# A Nanobody at a Helix and a Strand

Let us begin with a tyrosine. It sat on a helix of our target, an Lrp/AsnC family transcriptional regulator from Archaea, and offered a ring that greasy side chains could cover. Beside it ran a strand whose exposed backbone could pair with a binder's loop. Every structure and every outcome in this talk was a computational prediction, not a laboratory measurement.

Target sequence: MITCYVLINVESKHEEQVFKELYALKEVEGIQEVFGQYDIIIKTSAENITTLRKQVIEKIRGVRGVLHSTTLITAEGGR

Starting nanobody: QVQLQESGGGLVQPGGSLRLSCAASGFTLSTYQMGWFRQAPGKEREFVAASGGIGGATNYADSVKGRFTISTDNAKNTVYLQMNSLNSGDTAVYYCAASVFILRNPEDAKKYDYWGQGTQVTVSS

Computed backbone of the complex, before any changes:
């Protein structure tokens, strides 16, 4: 099991809608609004990198209003 | 630093009521997932109630629905658990917990980052 954090930028005026749609994804274990370079951070887990890419990242990027996402994979089970 | 301090526990008669408080310091609880859990001797820690989901949603364990109410006072940075119609099955140490994420499964204790020390609730027969 690999723990991952996804940092997301959201198109202006789509913040609430994106937040709700991301929260509705079963792959999203936790979600929070943040300040700074990114707008939203997501916590998720996957069995492996292939699953992460196909089943999590693609779904996140498919939400209307998501401009960009950057995935951070933890080095040792969330240290 | 982040701290959670429970209070309000004690001895109560069956059918009675108690109000538990959890004072938060080192963070603003209105942006966090908050939860109440309990643990009876010899049992796993079990979910009781959670607050702080999308739209201020609340969640309750089936065993406490209709009897317990979670609420927050943001001005006091405090979360409460009002417990009514108590019975012997409610005897446990009650814990307040917080997560920096709004959780999909707020009933999962393993997802919470911060925990209080617990307050004992005893319902006498």

Numbering ran straight along each chain, without antibody gaps. The tyrosine was the target's Tyr23. In the starting model, the binder's Ile54 and Ile102 lay against it, and Arg104 reached the backbone around it. Binder Phe101 covered the target's Tyr5, Gly30, Ile31, Ile41 and Lys43. The backbones of binder residues 31 and 100 hydrogen-bonded to the target's Gln32, those of 102 and 104 paired with Ile31 and Glu29, and binder Lys111 formed a salt bridge with Glu29. This was our first baseline.

## Design 1: p.Ile54Thr and p.Arg104Tyr

Ile54, in CDR2, packed on the target's Phe19 and Tyr23. Arg104, in CDR3, hydrogen-bonded through its side chain to the target's backbone at Tyr23, Ala24, Leu25 and Val28, and lay along Ala24, Lys26 and Glu29. With both changes, the design was expected to be a far weaker binder, and the baseline stood. The model found no dependable placement for either new residue. Perhaps a bulky ring at 104 replaced a slim polar chain poorly, but the two changes came together.

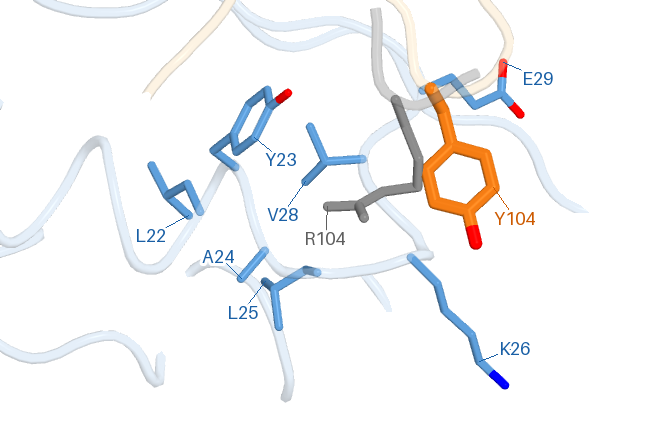
Close-up of p.Arg104Tyr near the target's Tyr23, Leu25, Lys26 and Glu29, with the old side chain in gray, the new one in orange and the target's residues in blue. Each close-up shows one of several predicted models, with close polar atoms joined by dashes; a bond that most other predictions lack is treated as absent in the text.

## Design 2: p.Thr31Val and p.Phe101Ser

Thr31, in CDR1, used its backbone to hydrogen-bond to the target's Gln32. Phe101, in CDR3, spread over Tyr5, Gly30, Ile31, Ile41 and Lys43 of the target. This pair was far less likely to bind, by the model, so the baseline stayed. Again the binder could not be placed with confidence. Serine is small and polar, so it probably could not replace the phenylalanine's greasy surface, though valine's share in the loss was unknown.

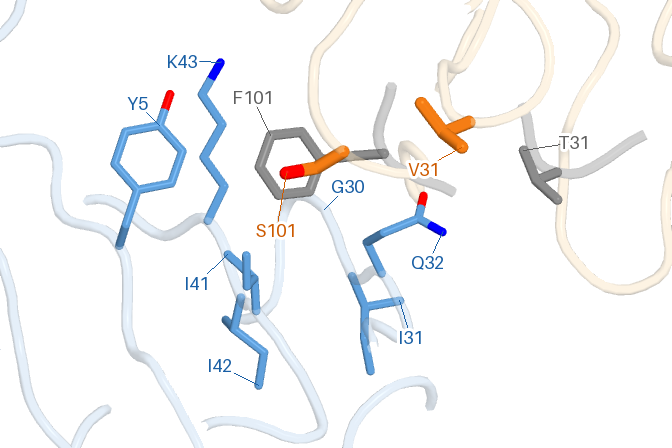
Close-up of p.Phe101Ser and p.Thr31Val beside the target's Tyr5, Ile31, Gln32 and Ile41.

## Design 3: p.Gly55Trp and p.Val100Met

Gly55, in CDR2, made no steady contact with the target. Val100, in CDR3, gave a backbone hydrogen bond to the target's Gln32. Together the changes brought a predicted gain, and both were carried into a new baseline. Trp55 packed on the target's Glu16, Phe19 and Glu33, with a hydrogen bond to Glu33, while Met100 kept the bond to Gln32. Ile54 let go of Phe19 and Tyr23. The large aromatic surface of tryptophan probably more than made up for that, though methionine may have helped.

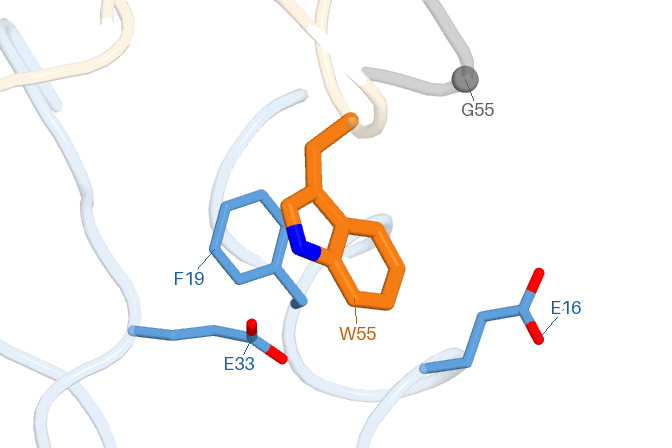
Close-up of p.Gly55Trp by the target's Glu16, Phe19 and Glu33, with the old binder laid onto the new pose.

## Design 4: p.Leu29Val and p.Met100Phe

Leu29, in CDR1, had no steady contact with the target, and Met100 held only its backbone bond to Gln32. This design ranked better than the baseline in the predictions, so Val29 and Phe100 were both kept. Val29 still touched nothing steadily. Phe100 kept the backbone bond and now packed on the target's Gln32 and Ile41. That extra aromatic, hydrophobic surface was the likelier source of the gain, although the model never separated the two changes.

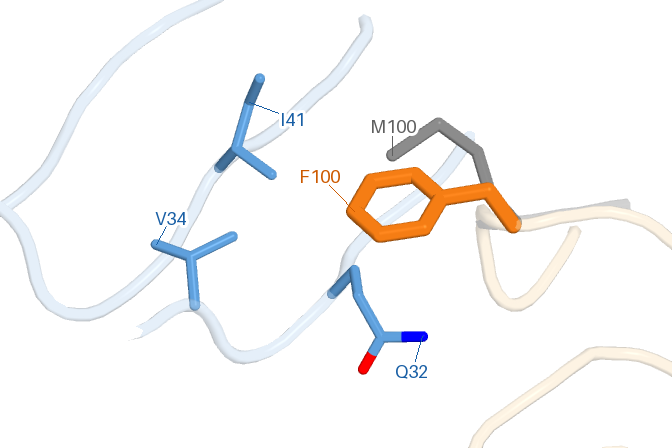
Close-up of p.Met100Phe near the target's Gln32, Val34 and Ile41.

## Design 5: p.Phe100Ala and p.Phe101Pro

Here two neighbouring rings went at once. Phe100 had packed on the target's Gln32 and Ile41, and Phe101 on Tyr5, Gly30, Ile31, Ile41 and Lys43. The result was a large predicted loss, and neither change was kept. No reliable pose emerged. Alanine and proline offered much less hydrophobic surface than two phenylalanines, which probably explained the drop, without telling us which ring mattered more.

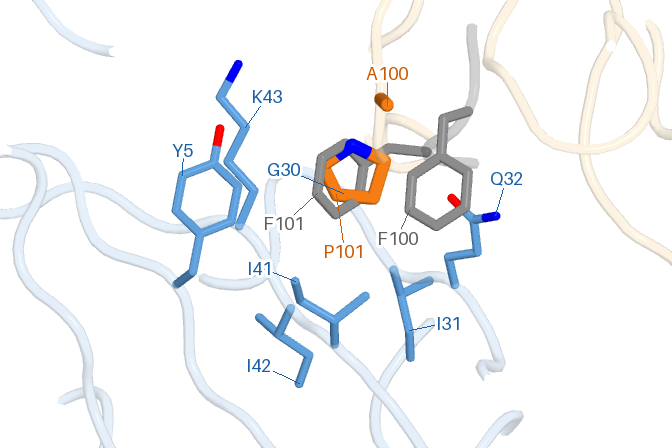
Close-up of p.Phe101Pro and p.Phe100Ala beside the target's Tyr5, Ile31, Gln32 and Ile41.

## Design 6: p.Trp55Ile and p.Arg104Gln

Trp55 now lay on the target's Glu16, Phe19 and Lys20. Arg104 hydrogen-bonded through its side chain to the backbone of Leu25, packed on Lys26 and Glu29, and paired backbone to backbone with Glu29. Predicted binding was essentially unchanged, and the baseline remained as it was. Ile55 packed on the target's Phe19 and Tyr23, and Ile54 regained Phe19. Gln104 reached the backbone of Leu25 and Val28 and kept the pairing with Glu29. An uncharged polar chain could apparently stand in for arginine here, at least alongside Ile55.

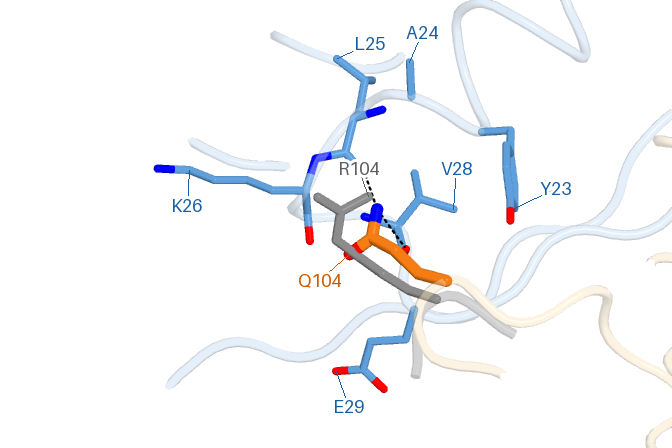
Close-up of p.Arg104Gln near the target's Tyr23, Leu25, Val28 and Glu29.

## Design 7: p.Tyr32Arg and p.Arg104Tyr

Tyr32, in CDR1, only grazed the target's Gln32. Arg104 held the contacts just described, with Leu25, Lys26 and Glu29. By the model, this design was much less likely to bind, and the baseline carried on. Neither residue had a trustworthy position afterwards. Since glutamine had been tolerated at 104, the size of the tyrosine ring was a more plausible problem than the missing charge, but Arg32 could have contributed.

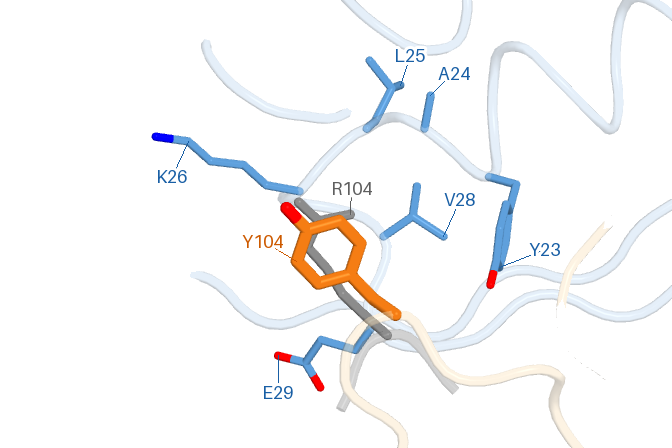
Close-up of p.Arg104Tyr by the target's Leu25, Lys26, Val28 and Glu29.

## Design 8: p.Phe100Lys and p.Ile102Tyr

Phe100 packed on the target's Gln32 and Ile41, in addition to its backbone bond to Gln32. Ile102, also in CDR3, packed on Tyr23 and paired through its backbone with Ile31. The two changes were predicted to diminish binding severely, and they were dropped. The model lost its confident pose. Lysine would have brought a charge to a spot beside the hydrophobic Ile41, a likely penalty, though the larger Tyr102 may have been just as costly.

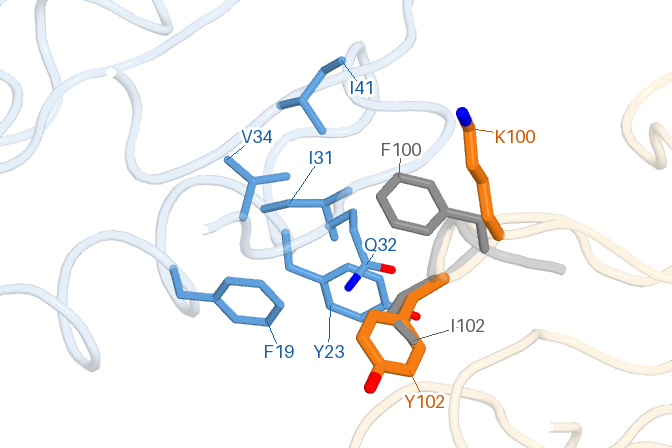
Close-up of p.Ile102Tyr and p.Phe100Lys near the target's Phe19, Tyr23, Ile31 and Ile41.

## Design 9: p.Trp55Leu and p.Phe101Ile

Trp55 covered the target's Glu16, Phe19 and Lys20, and Phe101 its familiar patch of Tyr5, Gly30, Ile31, Ile41 and Lys43. This design ranked far worse, leaving the baseline untouched. The complex could not be placed reliably. Isoleucine had been acceptable at 55, so suspicion leaned towards 101, where an aliphatic chain replaced an aromatic ring. That was an inference, not a separation of the two.

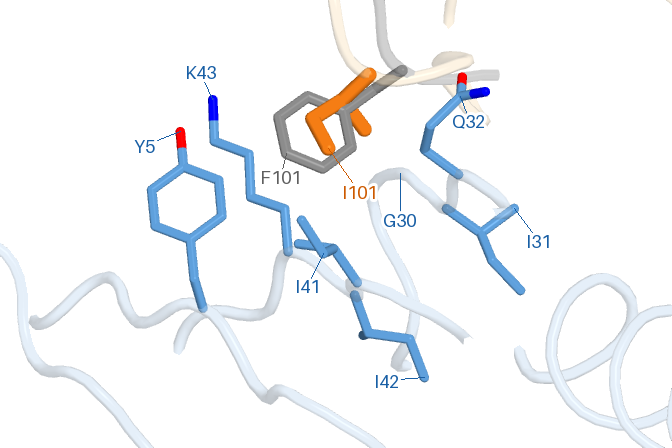
Close-up of p.Phe101Ile beside the target's Tyr5, Gly30, Ile31 and Ile41.

## Design 10: p.Phe100Tyr and p.Phe101Leu

Phe100 touched the target's Gln32 and Ile41, and Phe101 touched Tyr5, Gly30, Ile31, Ile41 and Lys43. The pair was expected to make a far weaker binder, so the baseline held. This time the contacts were visible. Tyr100 kept Gln32 but lost Ile41, and Leu101 kept only Gly30 and Lys43. Ile54 gained Phe19, Lys20 and Tyr23, evidently not enough. The shrunken hydrophobic contact around 101 probably hurt, with Tyr100 a possible partner in the loss.

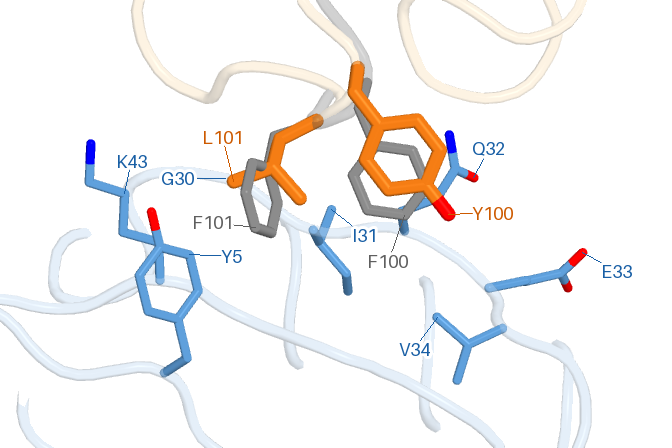
Close-up of p.Phe101Leu and p.Phe100Tyr near the target's Tyr5, Gly30, Gln32 and Lys43.

## Design 11: p.Phe100Leu and p.Arg104Asn

Phe100 made the same contacts as before, and Arg104 reached the target's Leu25, Lys26 and Glu29. There was a large predicted loss, and the baseline did not move. Leu100 kept its backbone bond to Gln32 but no longer packed on Gln32 or Ile41. Asn104 looked well settled: its side chain bonded to the backbone of Lys26 and Val28, and its own backbone still paired with Glu29. The missing aromatic surface at 100 was therefore the more visible deficit.

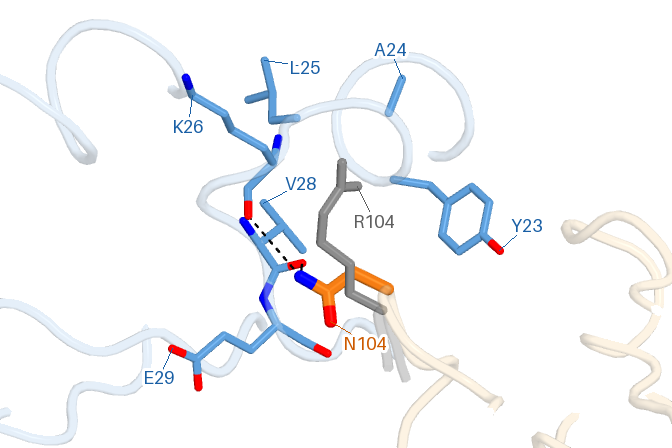
Close-up of p.Arg104Asn by the target's Lys26, Val28 and Glu29.

## Design 12: p.Trp55Phe and p.Leu103Ala

Trp55 packed on the target's Glu16, Phe19 and Lys20. Leu103, in CDR3, brushed Tyr23 and Glu29. The model made this design far less likely to bind, and neither change was adopted. Phe55 kept Glu16 and Lys20 but lost Phe19, while Ala103 brushed the same residues as leucine had. Ile54 gained Lys20 and Tyr23. Nearby, Arg104 lost Lys26 and its backbone pairing with Glu29. That lost pairing may have been costly, but neither change could be singled out.

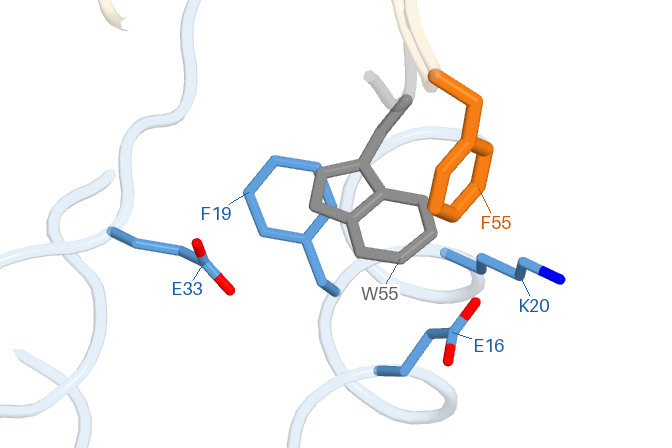
Close-up of p.Trp55Phe near the target's Glu16, Phe19, Lys20 and Glu33.

## Design 13: p.Tyr32Phe and p.Phe100Ala

Tyr32 grazed the target's Gln32, and Phe100 packed on Gln32 and Ile41. Together the changes ranked worse, a plain loss rather than a collapse, and the baseline stayed. Phe32 had no steady contact, and Ala100 kept only the backbone bond to Gln32. Ile54 picked up Phe19 and Tyr23, while Trp55 lost Phe19. Alanine's small side chain probably gave up useful surface at 100.

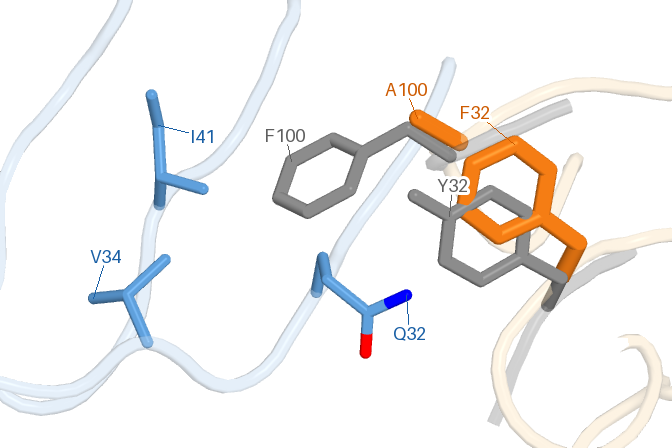
Close-up of p.Phe100Ala and p.Tyr32Phe beside the target's Gln32, Val34 and Ile41.

## Design 14: p.Phe100Leu and p.Arg104Tyr

Phe100 still covered the target's Gln32 and Ile41, and Arg104 still met Leu25, Lys26 and Glu29. Binding was predicted to diminish greatly, and the baseline survived. The model offered no firm position for either replacement. Both the lost ring at 100 and the added ring at 104 were plausible causes, and this design could not divide the blame.

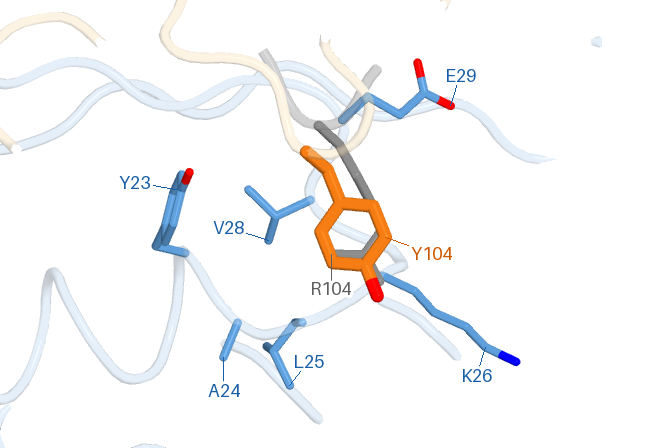
Close-up of p.Arg104Tyr near the target's Tyr23, Lys26, Val28 and Glu29.

## Design 15: p.Tyr32Met and p.Phe101Tyr

Tyr32 barely met the target's Gln32, whereas Phe101 lay on Tyr5, Gly30, Ile31, Ile41 and Lys43. The design was expected to be a much weaker binder, and the baseline was retained. Yet Tyr101 touched exactly the same five residues, and only the marginal contact of residue 32 vanished. The contacts did not explain so large a drop.

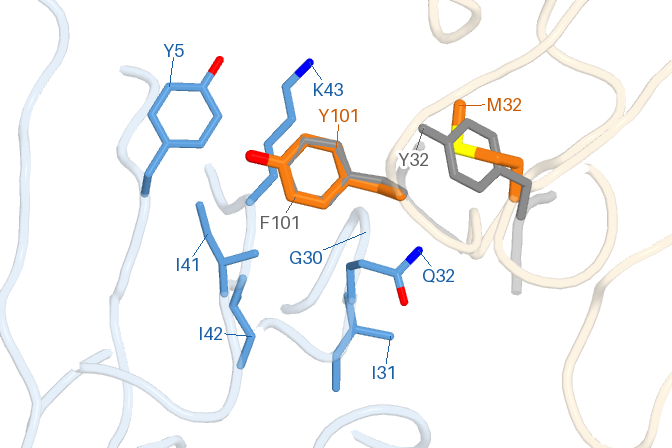
Close-up of p.Phe101Tyr and p.Tyr32Met by the target's Tyr5, Ile31, Gln32 and Ile41.

## Design 16: p.Ile102Leu and p.Arg104Asn

Ile102 packed on the target's Tyr23 and paired with Ile31. Arg104 contacted Leu25, Lys26 and Glu29. This pair was predicted to boost binding, and Leu102 and Asn104 both entered the baseline. Leu102 kept Tyr23 and the pairing with Ile31, and added Phe19. Asn104 bonded through its side chain to the backbone of Lys26 and Val28, packed on Val28 and Glu29, and kept its pairing with Glu29. Leucine's added hydrophobic contact probably helped, but the credit belonged to the pair.

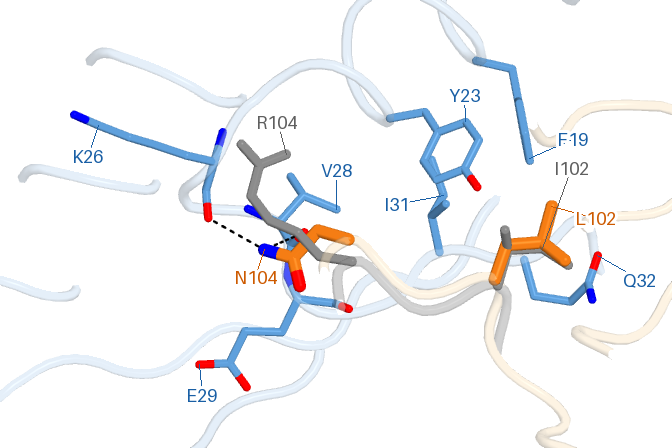
Close-up of p.Arg104Asn and p.Ile102Leu near the target's Phe19, Tyr23, Val28 and Glu29.

## Design 17: p.Gly56Lys and p.Phe100Val

Gly56, in CDR2, just brushed the target's Tyr23, and Phe100 packed on Gln32 and Ile41. The outcome was a large predicted loss, so the new baseline stood. Lys56 found no steady contact, and Val100 kept only its backbone bond to Gln32. Lys111 gained a salt bridge with Glu29, while Trp55 lost its hydrogen bond to Glu33. Valine's smaller, non-aromatic side chain was a likely part of the trouble.

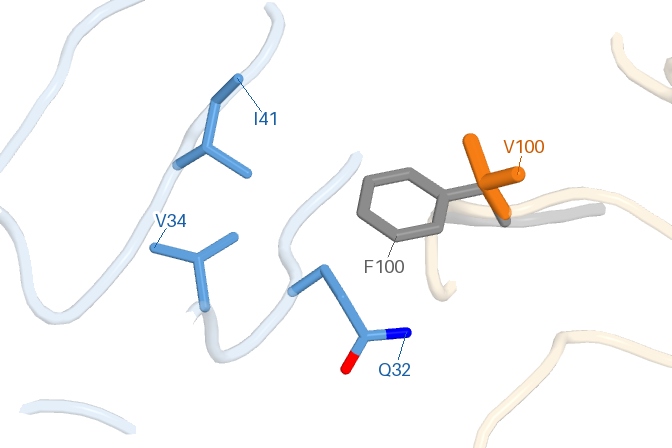
Close-up of p.Phe100Val beside the target's Gln32, Val34 and Ile41.

## Design 18: p.Thr31Asn and p.Phe101Trp

Thr31 supplied its backbone bond to the target's Gln32, and Phe101 its broad contact with Tyr5, Gly30, Ile31, Ile41 and Lys43. The model ranked this design worse, and the baseline kept its place. Asn31 preserved the bond, and Trp101 held all the old contacts while adding Ile42. On contacts alone we might have expected no loss, so the cause remained unexplained.

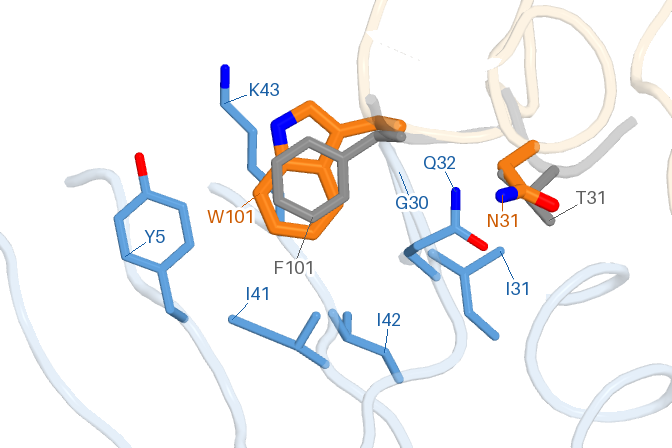
Close-up of p.Phe101Trp and p.Thr31Asn near the target's Tyr5, Ile31, Gln32 and Ile42.

## Design 19: p.Leu102Thr and p.Leu103His

Leu102 packed on the target's Phe19 and Tyr23 and paired with Ile31, while Leu103 brushed Tyr23 and Glu29. These changes were expected to weaken binding drastically, and the baseline was unchanged. No confident arrangement remained. Threonine is smaller and more polar than leucine, so it probably suited the greasy contact with Phe19 and Tyr23 less well, though His103 may have added to the loss.

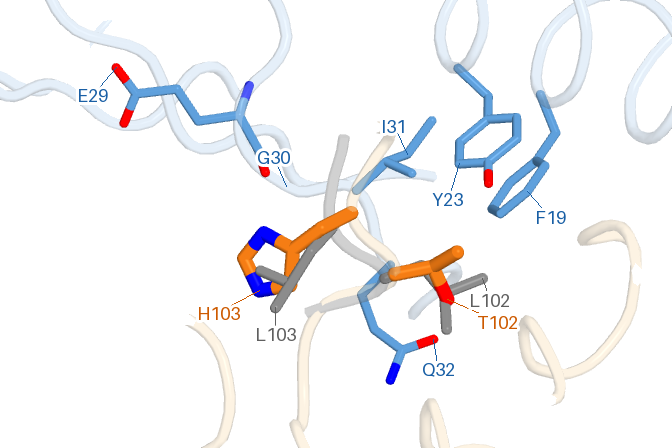
Close-up of p.Leu102Thr and p.Leu103His by the target's Phe19, Tyr23, Glu29 and Ile31.

## The design that came out ahead

The best design was the baseline formed at Design 16. It carried p.Leu29Val, p.Gly55Trp, p.Val100Phe, p.Ile102Leu and p.Arg104Asn relative to the start, and was predicted to be a far stronger binder than the starting nanobody.

Final nanobody: QVQLQESGGGLVQPGGSLRLSCAASGFTVSTYQMGWFRQAPGKEREFVAASGGIWGATNYADSVKGRFTISTDNAKNTVYLQMNSLNSGDTAVYYCAASFFLLNNPEDAKKYDYWGQGTQVTVSS

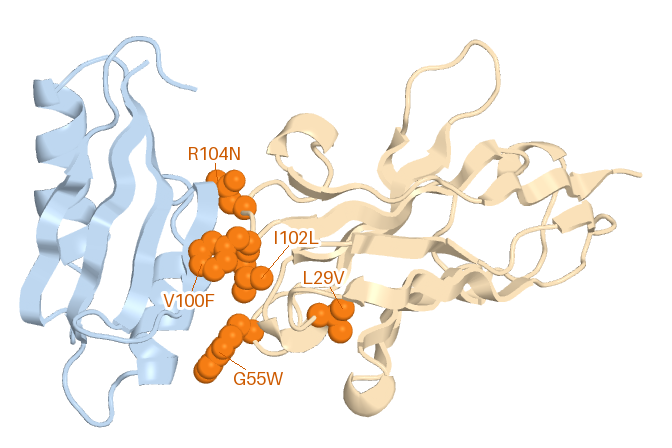
The whole final complex, with the target in pale blue, the binder in pale orange and the side chains that differ from the start as orange spheres.

## What this target wanted from a binder

The predictions favored a hydrophobic CDR3 laid along the target's strand. At 101, phenylalanine over Tyr5, Gly30, Ile31, Ile41 and Lys43 was never bettered. Serine, proline, isoleucine, leucine, tyrosine and tryptophan all appeared in losing pairs, even when contacts survived. At 100, phenylalanine against Gln32 and Ile41 was favored. Every later replacement there came with a loss, and wherever a pose was seen, the backbone bond to Gln32 remained but the contact with Ile41 did not.

At 102, a medium-sized greasy chain facing Phe19 and Tyr23 did best, with leucine in the winning pair and tyrosine and threonine in losing ones. At 104, the model favored a slim polar chain that could reach the target's backbone near Lys26 and Val28. Asparagine succeeded beside Leu102 but not beside Leu100, glutamine was neutral, and tyrosine failed with three different partners. At 55, tryptophan over the helix arrived with a gain, and isoleucine held level in one pair.

The advice the predictions favored, then, was to keep the aromatic pair at 100 and 101, keep leucine at 102, and avoid a bulky ring at 104 or a charge at 100. Changes at 31, 32 and 103 never accompanied a gain, but their own effects stayed hidden. Because every design paired two changes, these remained predicted preferences, best tested one change at a time.